# Side-chain replacements in a minibinder against a Veillonella MmcQ/YjbR family DNA-binding protein

Target sequence: MTREDVEMYIYKQFDDTTTNTPWTQFPHYKVFRHQDNRKWFALVMNITTDKLGSTKIKPIDVLNIKCDPTMIGSFRKEPGIYAAYHMDKSNWLTISLDGSVPTERIKMLLDMSHRLTK

Starting minibinder, 68 residues: MDFERMSRDELRRLARRVLRRMRERGISGTAERDAERALDAMTDDRAEYLFVLAMLREAGQLERALRD

This is the structural model for those sequences.
């Protein structure tokens, strides 16, 4: 599932979504939030793989989502799922959008994050 | 500075202080406007304050704003 696929899924699945790009210096950082309470439930960023602990420095799109604290340790062990970048690591995860994470897993994680932030 | 160990209120105060100092010192209007817009859009959530501060640090604006 690519970044474009994630954004389309969010718009199709979650009717009450608003978005903003808070940083003109980082125009590809996009925040997705509930319209009613304005809480963030997803964030997409373009970063480099060294930010995820790789020895290589390559461009990569990632997704941040909120996660049940009891499940953080389990999900972080899965390929393509990492400790949150720029978010609280105790209840957020970073997901690589390079095809390493199955589409159904990304959808489940997005649905979970949307529920947890309602 | 370890944002992960800071409370929501500590992070909020720091973010507001950094923005104020950016305005007072005439630091880049683009970075100031981005920070102000993000703070105005936030829901007083700890995770959102943490993100804004992490972004300002990555952009080099946090340390510049906090210098005397």

The site on the MmcQ/YjbR protein combined loops and strands. Binder helix 2 lay against target W23, T24 and Q25 and reached target R33 and R38. Binder helix 3 covered the target aromatics W23, F26, Y29, W40 and W92 and the target loop from Y85 to D88.

All structures and binding effects here were computed, not measured, and may be mistaken. Each variant was built on the template, meaning the best design so far, and compared with it.

## A47S+M55V

In binder helix 3, A47 rested on target W92, and M55 on target W23, F26 and Y29. The predicted annotation for A47S+M55V was affinity-neutral, and the template was kept. S47 added a hydrogen bond to target W92, while the smaller V55 still reached the same rings. Either both changes mattered little or they offset each other.

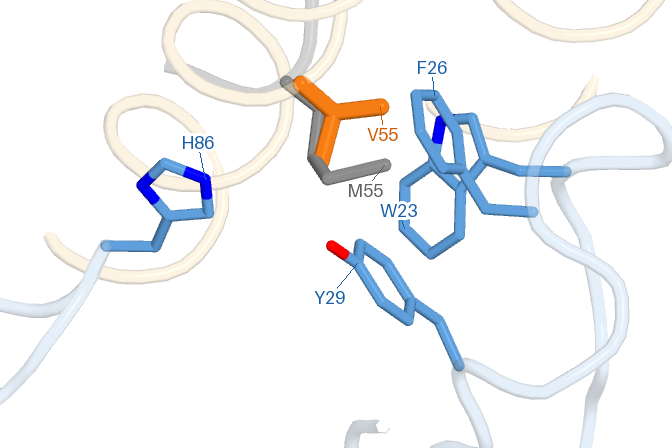
M55V beside target W23, F26, Y29 and H86, with the old side chain gray, the new one orange and target residues blue. Throughout, dashed lines are the polar contacts of just the one model drawn; the discussion ignores those that don't recur across predictions.

## A35V+E58W

Binder A35, in helix 2, grazed target W23, and E58, in helix 3, hydrogen-bonded to target Y85 and H86. For A35V+E58W, predicted binding was steady, and neither replacement was retained. The variant could not be placed reliably on the target, so its contacts offered no explanation.

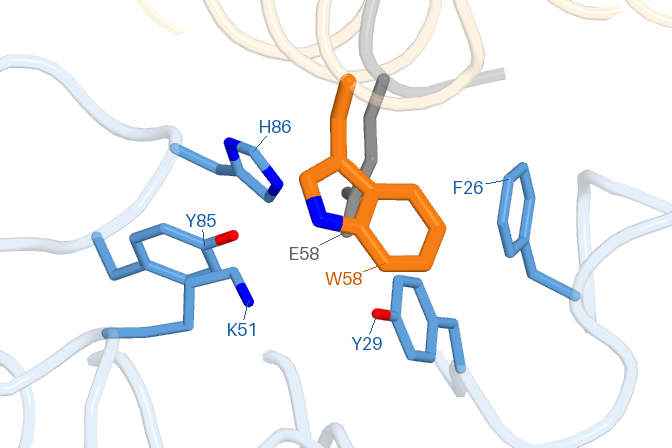
E58W with target F26, Y29, Y85 and H86.

## A38N

Binder A38, in helix 2, sat against target W23. A38N was flagged as probably far tighter than the template in the predictions, and became the new template.

N38 hydrogen-bonded to the backbone of target P22. Salt bridges appeared from binder D44 to target K39 and from binder D45 to target K66, while binder E4 lost its bridge and A41 its backbone hydrogen bonds. The amide likely anchored helix 2 by pairing with a backbone group that a methyl could not satisfy.

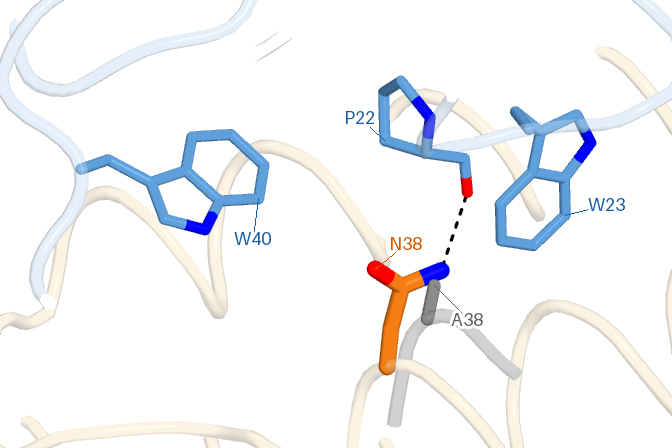
A38N with target P22, W23 and W40.

## N38A+L50I+M55I

Binder N38 bonded to the target P22 backbone. In helix 3, L50 touched target M87 and D88, and M55 touched target W23, F26, Y29 and H86. If N38A+L50I+M55I was introduced, binding was expected to weaken greatly, so the template stood.

The isoleucines kept most of those neighbors, but A38 returned to target W23 without the hydrogen bond. Undoing the previous gain was the likeliest cause, although the isoleucines may have contributed.

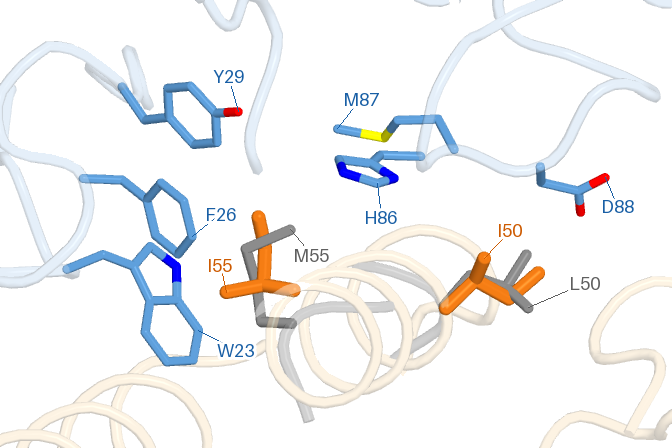
M55I and L50I with target W23, F26, Y29, H86, M87 and D88.

## D34Y+L50Q+M55W

Binder D34, in helix 2, lay against target W23 and hydrogen-bonded to target T24. L50 met target M87 and D88, and M55 met target W23, F26, Y29 and H86. In the D34Y+L50Q+M55W variant, the binder's modelled hold was much weaker, and it was dropped.

The binder shifted. Y34 lost the bonds to target T24 and W55 left target W23 and F26, though Q50 bonded to target D88. The bulky rings may have fitted poorly, but no replacement was isolated.

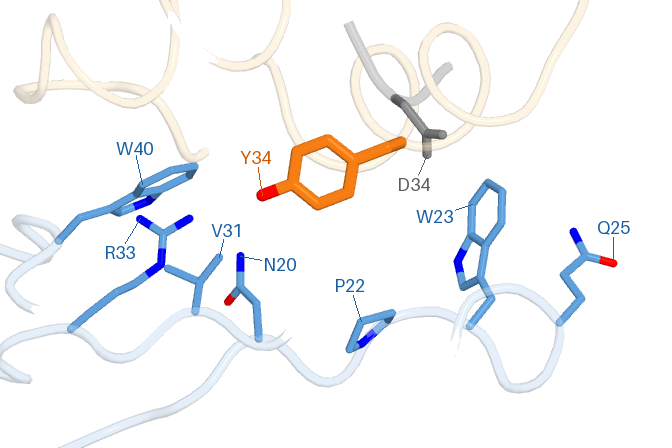
D34Y with target W23, V31, R33 and W40 among its neighbors.

## T30V+A47S+M55V

Binder T30, in helix 2, touched target T24; A47 touched target M87 and W92; and M55 touched target W23, F26, Y29 and H86. The computed annotation for T30V+A47S+M55V was affinity-reducing, leaving the template unchanged.

V30 stayed on target T24 and S47 bonded to target W92, but V55 fell short of target Y29 and H86. Since A47S+M55V had appeared neutral earlier, losing the threonine hydroxyl was a possible cause, though the template had also changed in between.

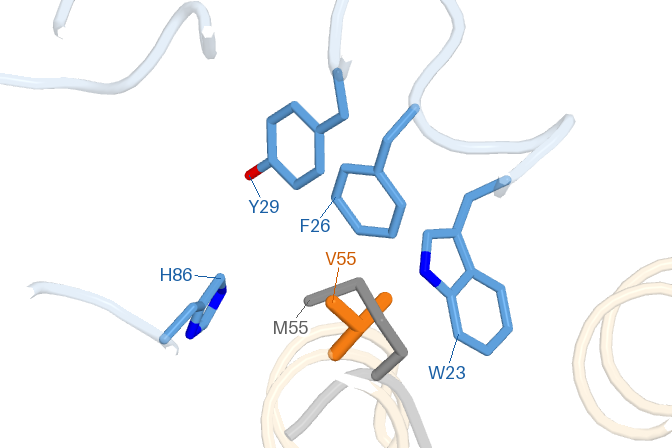
M55V with target W23, F26, Y29 and H86.

## A47S+E58Q+A59M

Along binder helix 3, A47 contacted target M87 and W92, E58 leaned on target F26, and A59 only brushed target Q25. For A47S+E58Q+A59M, predicted binding was higher, and all three entered the template.

S47 hydrogen-bonded to target W92 and the D88 backbone, Q58 bonded to target H86, and M59 reached target W23 and F26. Added polar pairing and fuller coverage of the rings were both plausible contributors, and their shares could not be separated.

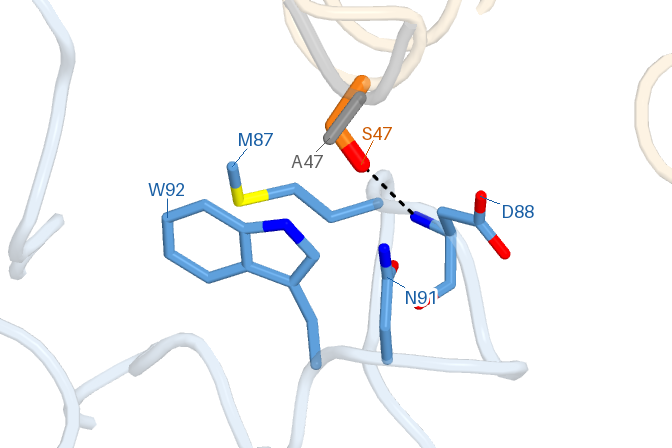
A47S with target M87, D88, N91 and W92.

## E4D+E48T

Binder E4, in a loop, bonded to the target K89 backbone and sat near the like charge of target D88. E48, in helix 3, lay on target W40. E4D+E48T was flagged as probably far looser than the template in the predictions, and was discarded. No dependable pose emerged, leaving it unclear which shortened side chain mattered.

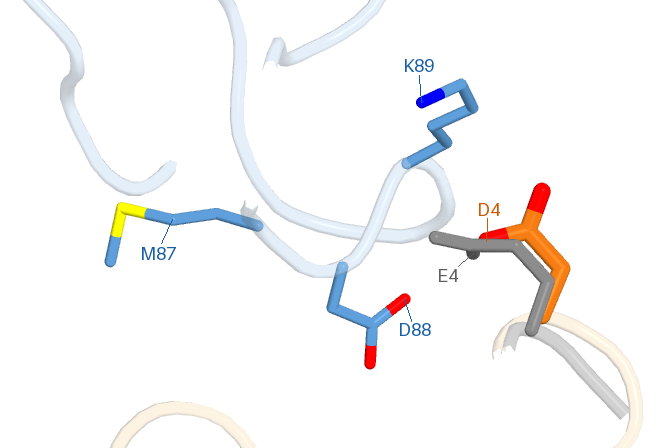
E4D laid onto the earlier design's pose, with target M87, D88 and K89.

## A41Q+M55F+Q58M

The backbone of binder A41, in helix 2, bonded to target R38. M55 covered target W23, F26 and Y29, while Q58 touched target F26 and bonded to target H86. With A41Q+M55F+Q58M introduced, binding was expected to weaken sharply, and the template was kept.

The Q41 backbone bonded to target R33 instead, F55 missed target Y29, and M58 gave up the bond to target H86. That lost bond and a rigid ring in place of flexible methionine may both have been costly.

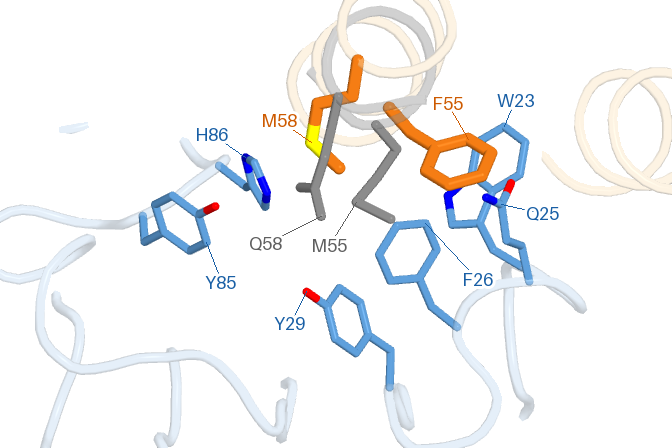
M55F and Q58M with target W23, F26, Y29 and H86.

## A35V+E48W

Binder A35 rested on target W23, and E48 on target W40. In the A35V+E48W variant, the computed hold on the target was far weaker, and neither replacement was carried forward.

Both new side chains kept their partners, yet binder T30 came off target T24 and binder D34 off target W23. The extra bulk may have unsettled helix 2, and position 48 also lost its charge.

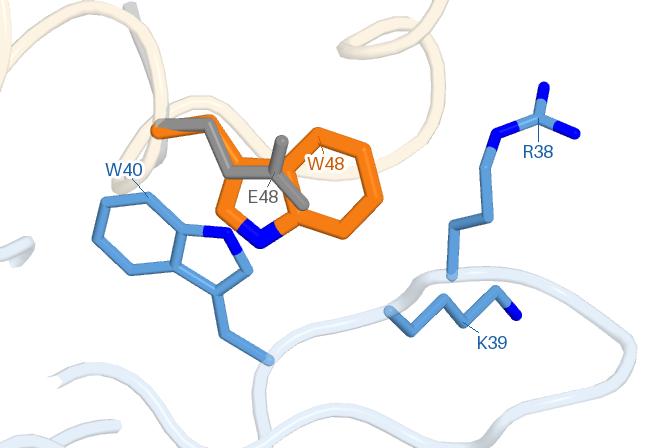
E48W with target R38, K39 and W40.

## N38Y+E48M

Binder N38 touched target P22 and bonded to its backbone, while E48 contacted target W40. The predicted annotation for N38Y+E48M was strongly affinity-reducing, so the template remained. There was no trustworthy pose to inspect. Removing the favorable amide was a reasonable suspect, but so was removing the glutamate.

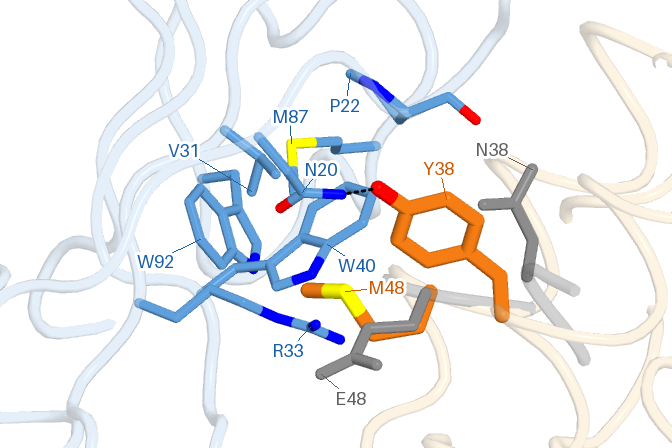
N38Y and E48M with target P22, R33, W40 and W92.

## A31V+A35V+L50D

In binder helix 2, A31 skimmed target W23 and Q25, and A35 sat on target W23. L50 covered target H86 and M87. For A31V+A35V+L50D, modelled binding was lower, and the variant was set aside.

The valines kept the alanines' contacts. D50 lost leucine's packing and put a negative charge beside target D88, whose bonds to binder R46 and S47 disappeared. Charge repulsion was the most plausible reading.

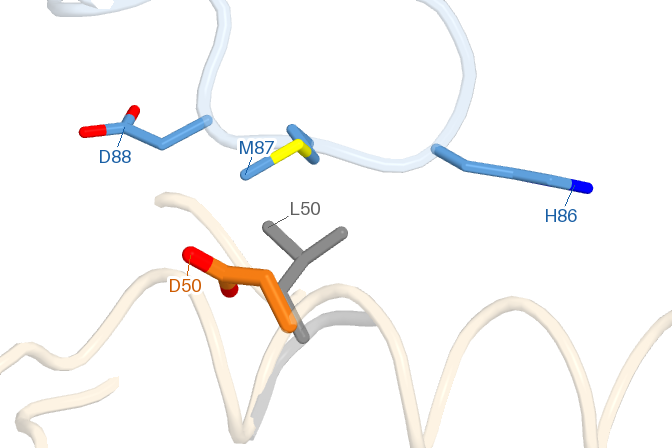
L50D with target H86, M87 and D88.

## R17E+V52L

Binder R17, in helix 1, had no consistent target contact, and V52, in helix 3, touched target W23. R17E+V52L was flagged as probably tighter than the template in the predictions, and both replacements were adopted.

L52 remained on target W23, E17 still had no partner, and binder M59 gained contact with target Q25. The longer leucine may have fitted the indole better, although an indirect effect of the charge reversal could not be excluded.

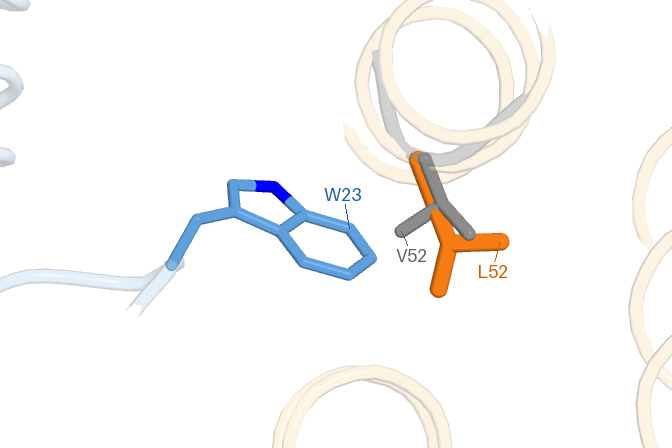
V52L with target W23.

## M55V

Binder M55 lay among target W23, F26 and Y29. If M55V was introduced alone, binding was expected to stay about the same, and the template kept methionine.

V55 retained target W23 and F26, while binder Q58 picked up a hydrogen bond to target Y29. Binder D45 lost its bridge to target K66 with no evident net cost. A smaller aliphatic residue apparently sufficed here.

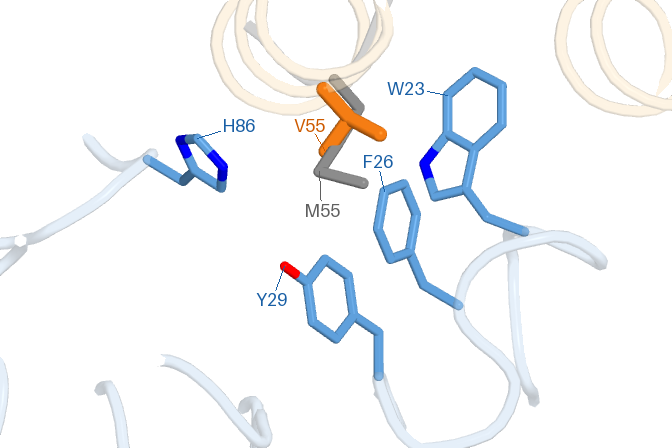
M55V beside target W23, F26, Y29 and H86.

## T43E+E48A

Binder T43, in the loop before helix 3, touched target R38 and K39, and E48 lay against target W40. In the T43E+E48A variant, the binder's predicted hold was much weaker, and the template stood.

E43 kept only target K39, A48 had no lasting target contact, and binder D45 lost its bridge to target K66. Uncovering target W40 probably hurt, though T43E may have shared the blame.

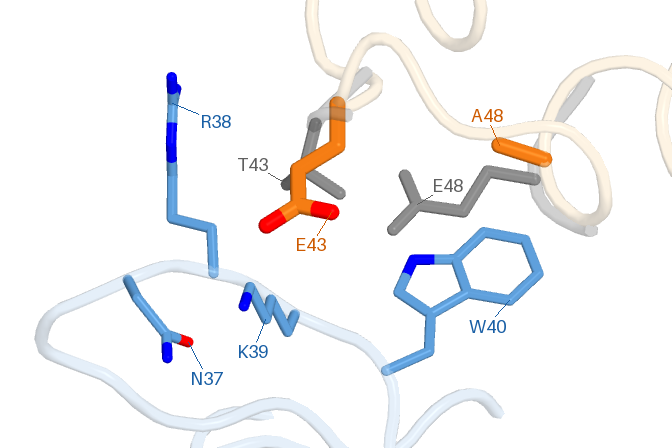
T43E and E48A with target N37, R38, K39 and W40.

## D44S+L50F+M59L

Binder loop residue D44 lightly touched target K39, L50 contacted target H86 and M87, and M59 spanned target W23, Q25 and F26. The computed annotation for D44S+L50F+M59L was affinity-reducing, and none was kept.

S44 lost contact, F50 extended to target D88, and L59 no longer reached target Q25. Removing an acid near a target lysine or shortening position 59 may have mattered, but the contacts singled out no cause.

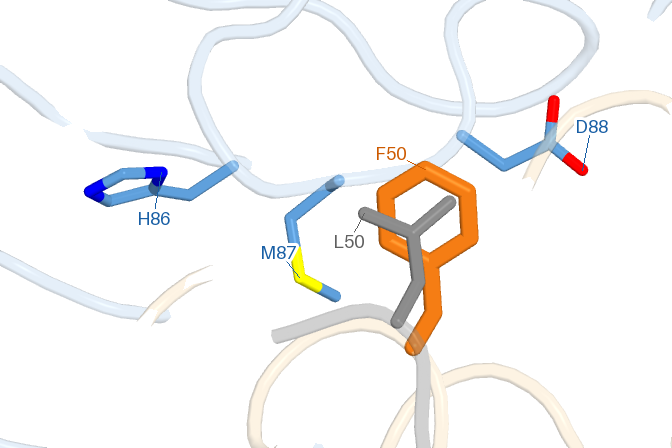
L50F with target H86, M87 and D88.

## E48D

Binder E48 rested against the indole of target W40. For E48D, predicted binding was far lower, and glutamate stayed.

D48 scarcely reached target W40. Binder S47 also lost its bond to the target D88 backbone, and L50 left target H86. Because aspartate kept the charge but was one methylene shorter, the result suggested that charge alone was insufficient and reach mattered.

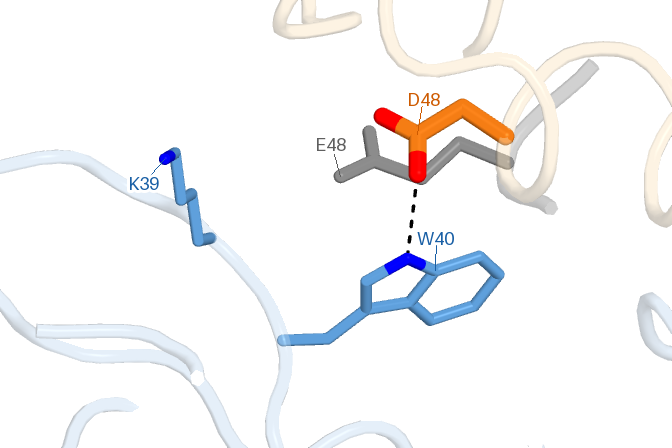
E48D with target K39 and W40.

## E4D+Q61L

Binder E4 formed a salt bridge with target K89 but lay close to the acidic target D88. Q61, in helix 4, had no persistent target contact. E4D+Q61L was flagged as probably tighter than the template in the predictions, and replaced it.

D4 kept the bridge without the close approach to target D88, and L61 stayed off the interface. Reduced repulsion was plausible, as was an effect of leucine on the binder's helix. The result also pointed to E48T as the likelier liability in E4D+E48T.

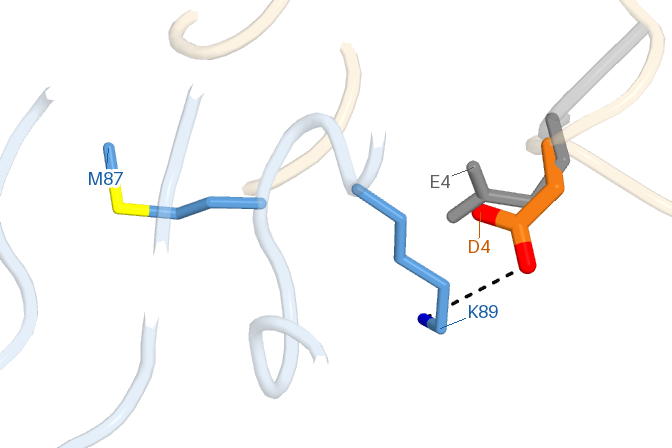
E4D with target M87 and K89.

## The final design and what the target favored

The best design carried E4D+R17E+A38N+A47S+V52L+E58Q+A59M+Q61L. It was predicted to bind far better than the start, with a confidently modelled interface.

Final sequence: MDFDRMSRDELRRLAREVLRRMRERGISGTAERDAERNLDAMTDDRSEYLFLLAMLRQMGLLERALRD

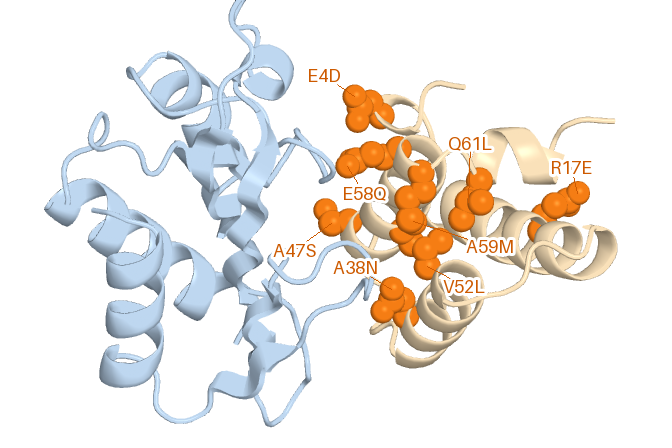
The final complex, with the target pale blue, the binder pale orange and side chains that differ from the start as orange spheres.

On binder helix 2, the predictions favored compact polar side chains: N38 bonding to the target P22 backbone and D34 to target T24. A38N was the only gain traced to a single replacement.

On binder helix 3, they favored a hydrophobic face. F51, L52, M55, L56 and M59 surrounded target W23 and neighboring rings, while L50 covered target H86 and M87. Position 55 tolerated valine. Flanking this face, binder S47 bonded to target W92 and D88, and Q58 to target H86. Binder R46 and D4 complemented the charges of target D88 and K89, respectively.

At binder position 48, they favored glutamate against target W40, perhaps for its combination of length and charge. Every variant that replaced it fared far worse, although only aspartate was tested alone.

On the less certain evidence of combined replacements, the predictions also favored keeping acids away from target D88 and avoiding aromatic side chains at binder positions 34, 38, 50 and 55.